A lone arginine sits on a helix at the edge of this site on the ribonuclease P protein component from Bacteroidia, near strands that mix aromatic, polar and charged side chains. The binder is a nanobody, numbered sequentially along its chain.

Target: MEKTLPTFDIQNRRFTLKKEERLRSKIIINKLFSEGESFLSYPLKIVYLNTKLPVKNKVQVGFSVSKKSFKNAVKRNLLKRRMKEAYRLNKHTLLETGADTQWAIFIIFIGKEILDYKSIEQSMKKALLRCTKITLTEK

Starting nanobody: QVQLVESGGGLVQPGGRLRLSCAASGFTGIPNSMQWYRQSPGTERELVAAIDFRLGTIDYGDSVKGRFTISRDNAKTTVYLEMNSLKPEDTATYYCSAIYGPNDYWGRGTQVTVSS

Predicted structure:
């Protein structure tokens, strides 16, 4: 007999970043960095473009950390992991806008120091709020 | 053609003050944001201050909070950096930057030297 624990709201708040949500097409990435728009939510830089995606998802997202700022791959991977987690936990408002548009987004850490998860999440929340406003007003 | 022109740099003593200006021209419309960065020889370029023209939000680098103030001229796309309580560590080339579309634009820089 399966038992349901009272803490299942923690499980309901967990979201994975699935393969179809990841921006990996070199063609779309090149288009994004030639035709897209960008804004700063320091230490994050967000580049975005309204474009058709090879999947039905509304958004595909990529993440990077500047090698110029962090030559140590372990540090870059730590920051990238924190960025991905902050996105996973806060992406819902962006994905639930109801607009019939698709978006390529690249989120770049351009800071010079290791930041804890909470600091990265605060900047990510500001960035995603702005992305949500952009997706609601762009047609 | 987009141009960013910095001015107001110079030599000052520790504890002194300077005001930098960055005049932007050649944009079709208002940039998304404008920023001040700085770079000393042998170091990475770092953010000093940023202002977002659409949201009106302002961010500062930790080392300059409370000492530096970014502002803008509403009649033009000009931003200012008011620098107070200057320290030798503030010695750097200061660059104006703007975000417009997917692109970053940069000025030539202005030298600030803080020395006794």
């Amino acid at each position: 007999m399966e038992k349901t624990l009272p803490t299942f709201d923690i499980q309901n708040r967990r979201f994975t970043l699935k393969k179809e949500e990841r921006l990996r097409s070199k063609i779309i990435i090149n288009k994004l960095f030639s035709e897209g728009e960008s804004f700063l939510s320091y230490p994050l830089k967000i580049v975005y473009l309204n474009t058709k995606l090879p999947v039905k998802n509304k958004v595909q997202v990529g993440f990077s950390v500047s090698k110029k700022s962090f030559k140590n791959a372990v540090k870059r991977n730590l920051l990238k992991r924190r960025m991905k987690e902050a996105y996973r936990l806060n992406k819902h408002t962006l994905l639930e806008t109801g607009a019939d548009t698709q978006w390529a987004i690249f989120i770049i850490f351009i800071g010079k120091e290791i930041l804890d998860y909470k600091s990265i999440e605060q900047s990510m929340k500001k960035a995603l709020l702005r992305c949500t406003k952009i997706t609601l007003t762009e047609k | 053609q987009v141009q960013l022109v910095e001015s107001g740099g110079g030599l000052v003593q520790p504890g002194g003050r300077l005001r930098l200006s960055c005049a932007a021209s050649g944009f079709t419309g208002i940039p998304n944001s404008m920023q001040w960065y700085r770079q000393s020889p042998g170091t990475e370029r770092e953010l000093v201050a940023a202002i977002d023209f659409r949201l009106g939000t302002i961010d500062y680098g930790d080392s300059v909070k409370g000492r530096f103030t970014i502002s803008r001229d509403n009649a033009k796309t000009t931003v200012y950096l008011e620098m107070n309580s200057l320290k030798p560590e503030d010695t750097a080339t200061y660059y104006c930057s703007a975000i417009y579309g997917p692109n970053d634009y940069w000025g030539r820089g202005t030298q600030v030297t803080v020395s006794s």

Every structure and change in binding here is a computed prediction, not an observation. Each mutant is built on the incumbent, the best design so far, and compared with it. The starting nanobody has no reliably predicted position on the target.

## Mutant 1: Gly101Tyr

When Gly101Tyr is introduced into CDR3, predicted binding declines. Neither version settles onto the target, so no contacts explain the difference. The starting design stays.

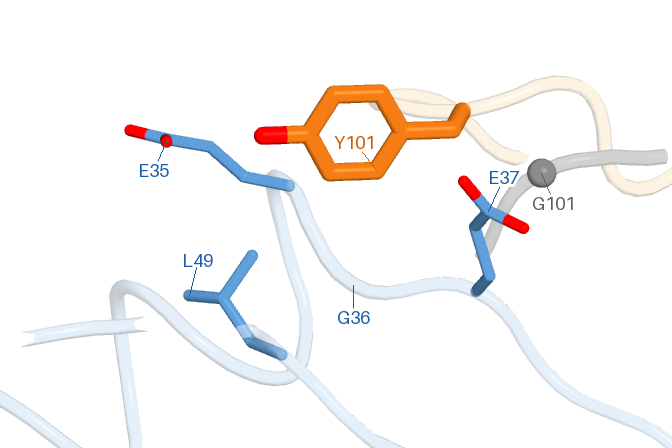
Gly101Tyr near target Glu35, Gly36, Glu37 and Leu49, with the old side chain gray, the new one orange and target residues blue. These views use one predicted model apiece and draw its polar contacts as dashes; the discussion ignores those that don't recur across predictions.

## Mutant 2: Asn32Arg

Next comes Asn32Arg in CDR1, and computed binding improves greatly. A defined complex appears, in which the arginine hydrogen-bonds to target Tyr48. Its long reach may help anchor the loop. This mutant becomes the incumbent.

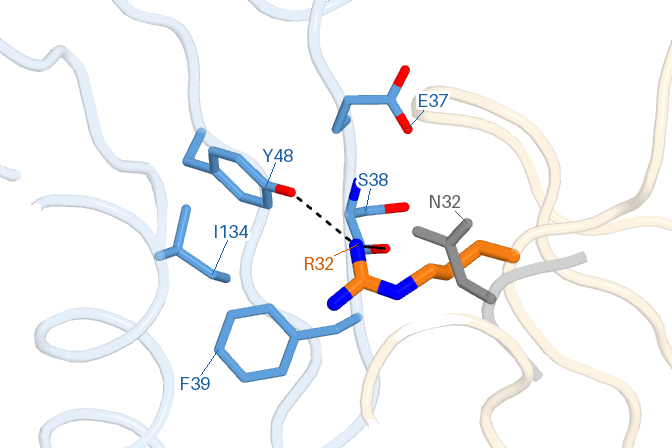
Asn32Arg with target Glu37, Phe39 and Tyr48.

## Mutant 3: Arg54Ser and Asp104Pro

With Arg54Ser and Asp104Pro, predicted binding suffers badly. In the incumbent, CDR2's Arg54 forms salt bridges with target Glu37 and Glu138, while CDR3's Asp104 pairs with target Lys45. Both charges are removed and the complex becomes uncertain, though either mutation could be responsible.

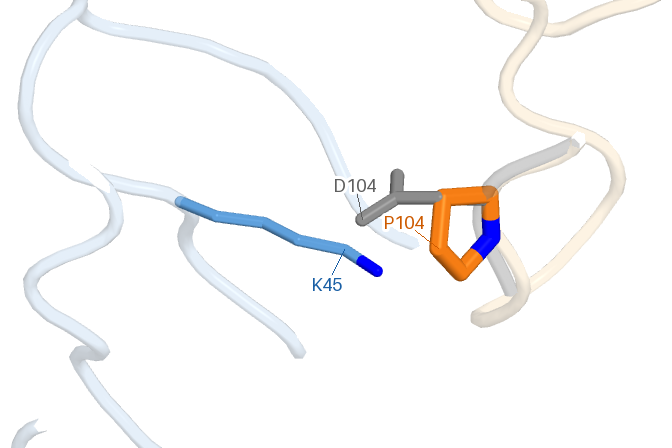
Asp104Pro beside target Lys45, overlaid on the incumbent's pose.

## Mutant 4: Ile99Pro and Asp104Lys

When Ile99Pro and Asp104Lys enter CDR3, modelled binding falls sharply. Ile99 rests against target Ser38 in the incumbent, but the mutant has no dependable placement. Proline may distort the loop, and a lysine at 104 could repel target Lys45.

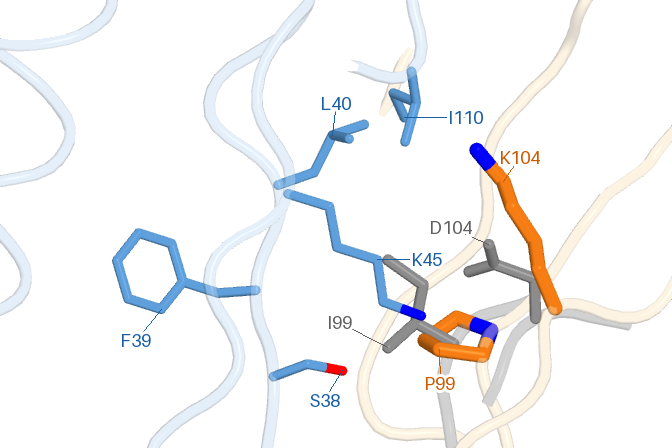
Ile99Pro and Asp104Lys near target Ser38, Leu40 and Lys45, overlaid on the incumbent's pose.

## Mutant 5: Gly101Arg and Asn103Gly

The CDR3 pair Gly101Arg and Asn103Gly follows, and predicted binding is much worse. Gly101 hydrogen-bonds through its backbone to target Ser38, whereas Asn103 only grazes Ser38 and Lys45. The mutant cannot be placed reliably. So close an approach may leave little room for a side chain at 101, which would also fit the tyrosine result.

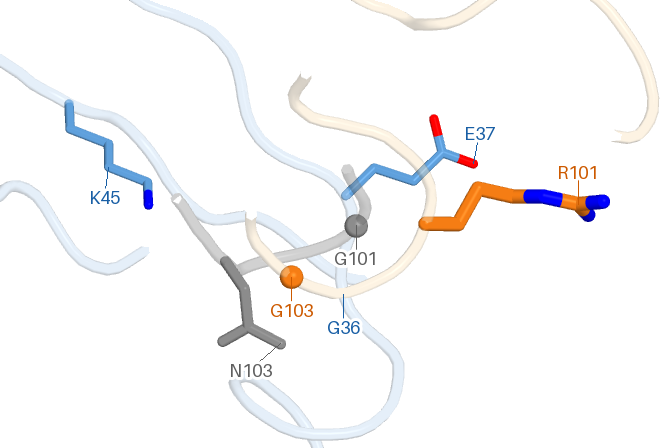
Gly101Arg and Asn103Gly with target Gly36, Glu37 and Lys45.

## Mutant 6: Gln35Asp and Ile99Phe

As for Gln35Asp and Ile99Phe, computed binding drops steeply. CDR1's Gln35 lies against target Leu40, and Ile99 against Ser38, but the mutant finds no clear pose. A charge beside leucine could be costly, as could a bulky ring against the strand.

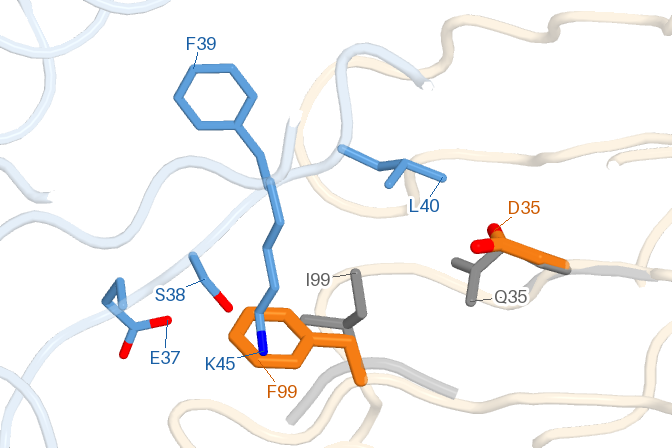
Gln35Asp and Ile99Phe near target Ser38, Phe39 and Leu40, overlaid on the incumbent's pose.

## Mutant 7: Arg54Lys and Pro102His

When Arg54Lys and Pro102His are introduced, predicted binding declines markedly. Lysine keeps the salt bridge to target Glu37 but loses Glu138, perhaps because its amine spans less than arginine's guanidinium. In CDR3, histidine retains proline's contacts with target Phe33 and Lys45 and adds a hydrogen bond to the Phe33 backbone, but leaves Gly36.

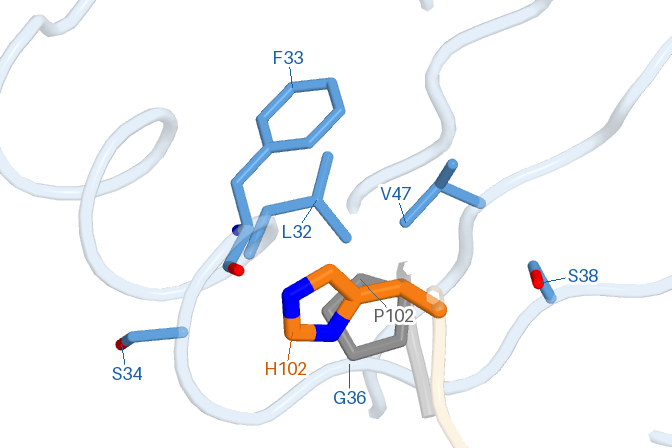
Pro102His with target Phe33, Gly36 and Ser38.

## Mutant 8: Ile99Leu and Pro102Ala

Here the mutations are Ile99Leu and Pro102Ala, and modelled binding improves. Leucine extends the contact at 99 from target Ser38 to Phe39 and Leu40. Alanine keeps the Phe33 and Lys45 contacts and forms a backbone hydrogen bond with target Gly36, plausibly using the amide hydrogen that proline lacks. Either may account for the gain, and both are carried forward.

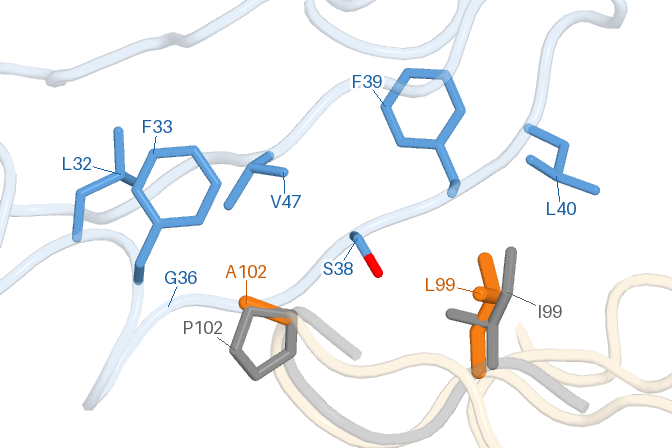
Ile99Leu and Pro102Ala with target Phe33, Gly36, Phe39 and Leu40.

## Mutant 9: Arg32Asn and Leu55Asp

With Arg32Asn and Leu55Asp, predicted binding strengthens. Asn32 trades arginine's contacts with target Phe39 and Tyr48 for hydrogen bonds to Glu37 and the Ser38 backbone. In CDR2, Asp55 lies against target Arg130 as leucine did, but adds a salt bridge. Binder Asp52 also pairs with Arg130, replacing Asp59. This mutant takes over as incumbent.

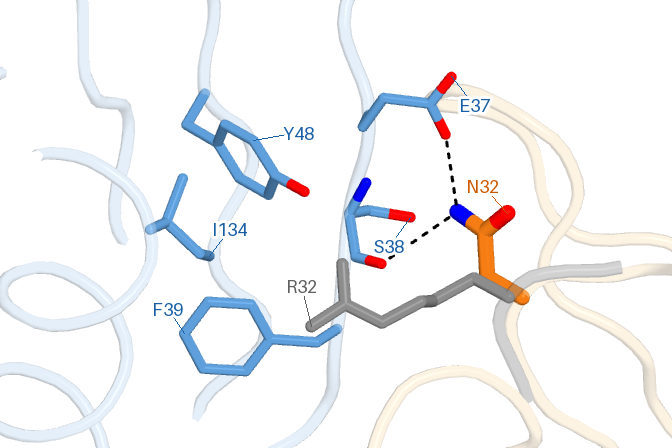
Arg32Asn with target Glu37, Ser38, Phe39 and Tyr48.

## Mutant 10: Asp52Glu and Arg54His

When Asp52Glu and Arg54His enter CDR2, computed binding weakens. Glutamate preserves the bridge to target Arg130, but histidine gives up arginine's bonds to Glu37 and Tyr48 and merely brushes Arg130. Binder Asp55 also loses Arg130, and Leu99 loses target Leu40. The shorter, mostly neutral histidine is the likelier cause.

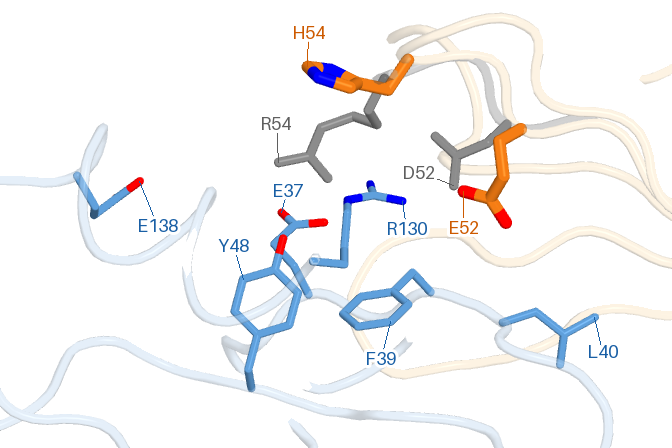
Asp52Glu and Arg54His with target Glu37, Tyr48 and Arg130.

## Mutant 11: Asp55Glu and Ala102Gly

Next are Asp55Glu and Ala102Gly, and predicted binding worsens greatly. Glu55 still pairs with target Arg130. Gly102 keeps the bond to target Gly36 but loses Phe33 and Lys45, suggesting that alanine's methyl helps seat the loop. Elsewhere, binder Asn103 gains a hydrogen bond to the Phe33 backbone, and Arg54 releases target Tyr48.

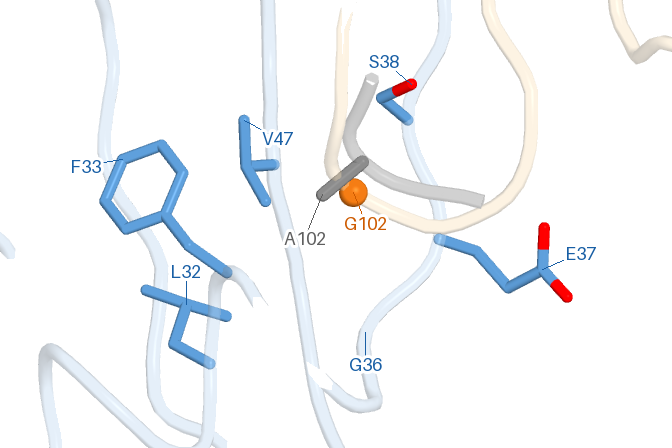
Ala102Gly with target Phe33, Gly36 and Ser38.

## Mutant 12: Thr57Gly and Leu99Tyr

In the case of Thr57Gly and Leu99Tyr, modelled binding suffers heavily, and the pose becomes uncertain. CDR2's Thr57 has no consistent target contact, while Leu99 nestles against target Ser38, Phe39 and Leu40. As with phenylalanine, a ring may be too large here, although glycine could also loosen CDR2.

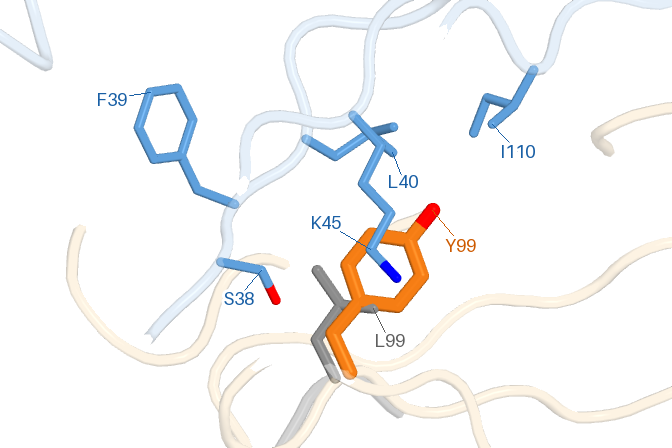
Leu99Tyr with target Ser38, Phe39 and Leu40.

## Mutant 13: Asn32Arg

When Asn32Arg is introduced into this incumbent, predicted binding holds roughly steady. Arginine exchanges the bonds to target Glu37 and Ser38 for contacts with Phe39 and Tyr48, but sits near the like-charged Arg130, against which binder Asp55 no longer rests. These effects may cancel, and Asn32 stays. The tie points to Leu55Asp as the source of mutant 9's gain.

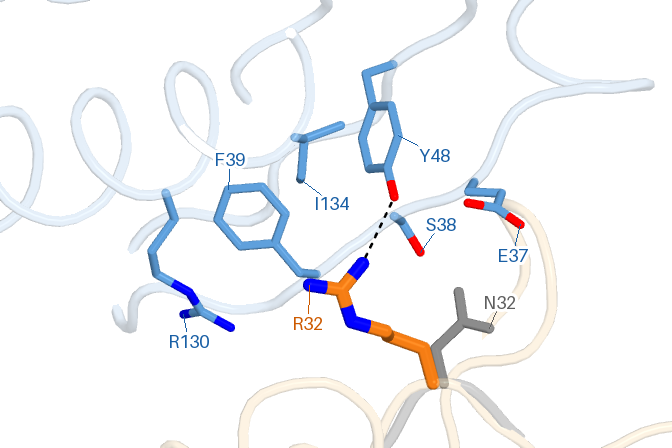
Asn32Arg with target Phe39, Tyr48 and Arg130.

## Mutant 14: Asn32Arg and Asp104Thr

Now Asn32Arg comes with Asp104Thr, and computed binding improves. Arg32 again meets target Phe39 and Tyr48 near Arg130, this time keeping the Ser38 backbone bond, and Asp55 again loses its snug fit against Arg130. Thr104 replaces the salt bridge to target Lys45 with a hydrogen bond. Since Asn32Arg alone changes little, threonine appears to make the difference in this background, though the contacts do not clearly show why. Both are carried forward.

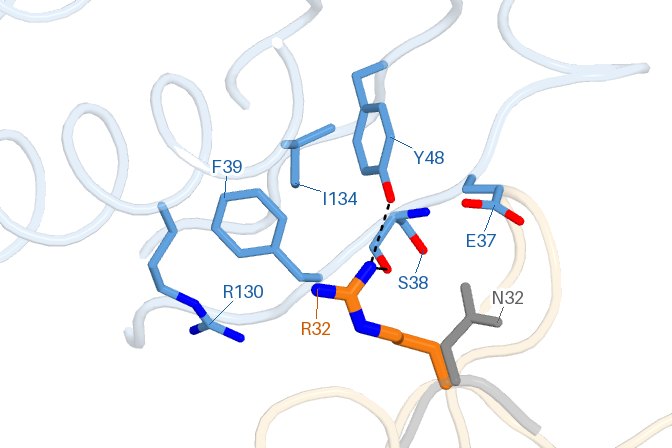
Asn32Arg with target Ser38, Phe39, Tyr48 and Arg130.

## Mutant 15: Arg32Lys and Asn103Pro

With Arg32Lys and Asn103Pro, predicted binding deteriorates sharply, and no reliable complex remains. Lysine may not reproduce arginine's contacts with target Ser38, Phe39 and Tyr48. Asn103 only skims target Lys45, but proline there could bend CDR3 away from the strands.

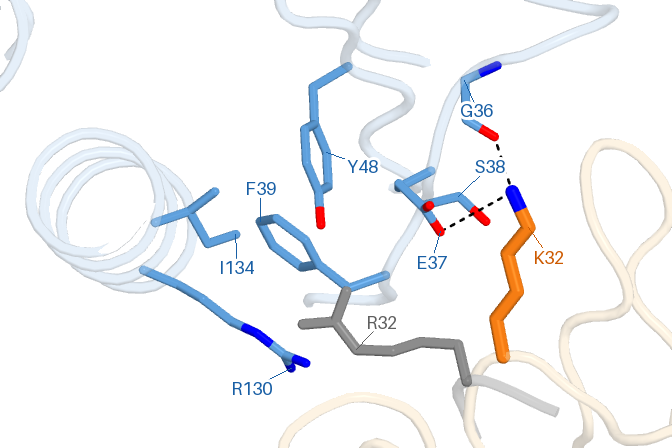
Arg32Lys with target Ser38, Phe39 and Tyr48.

## What this target wants

The best design is mutant 14, with a confidently modelled interface and far better predicted binding than the start. It carries Asn32Arg, Leu55Asp, Ile99Leu, Pro102Ala and Asp104Thr.

Final nanobody: QVQLVESGGGLVQPGGRLRLSCAASGFTGIPRSMQWYRQSPGTERELVAAIDFRDGTIDYGDSVKGRFTISRDNAKTTVYLEMNSLKPEDTATYYCSALYGANTYWGRGTQVTVSS

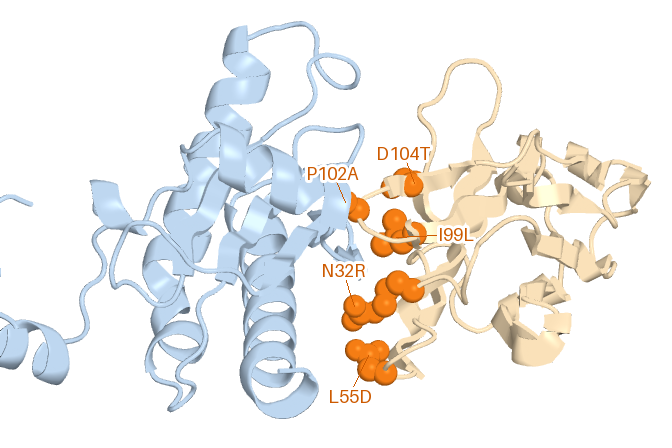
The final complex, with the target pale blue, the binder pale orange and side chains that differ from the start as orange spheres.

The predictions favor a CDR2 of complementary charges: Asp52 and Asp55 for target Arg130, and Arg54 for Glu37, Glu138 and Tyr48. In CDR3 they favor a close fit along the target backbone, with leucine at 99, glycine at 101, alanine at 102 against Phe33, and a small hydrogen-bonding threonine at 104 facing Lys45.

In CDR1, arginine at 32 reaches target Phe39 and Tyr48, although asparagine does about as well where the two are compared alongside Asp55. Gln35 covers target Leu40. From the framework, Tyr37 and Leu47 meet target Tyr42, and Glu44 meets Lys112, contacts that no mutant tests.

The predictions disfavor rings at 99, bulk at 101, replacing Arg54, lysine at 104 and new prolines in CDR3. Most of these warnings come from paired mutations, so the blame on any single residue remains an inference.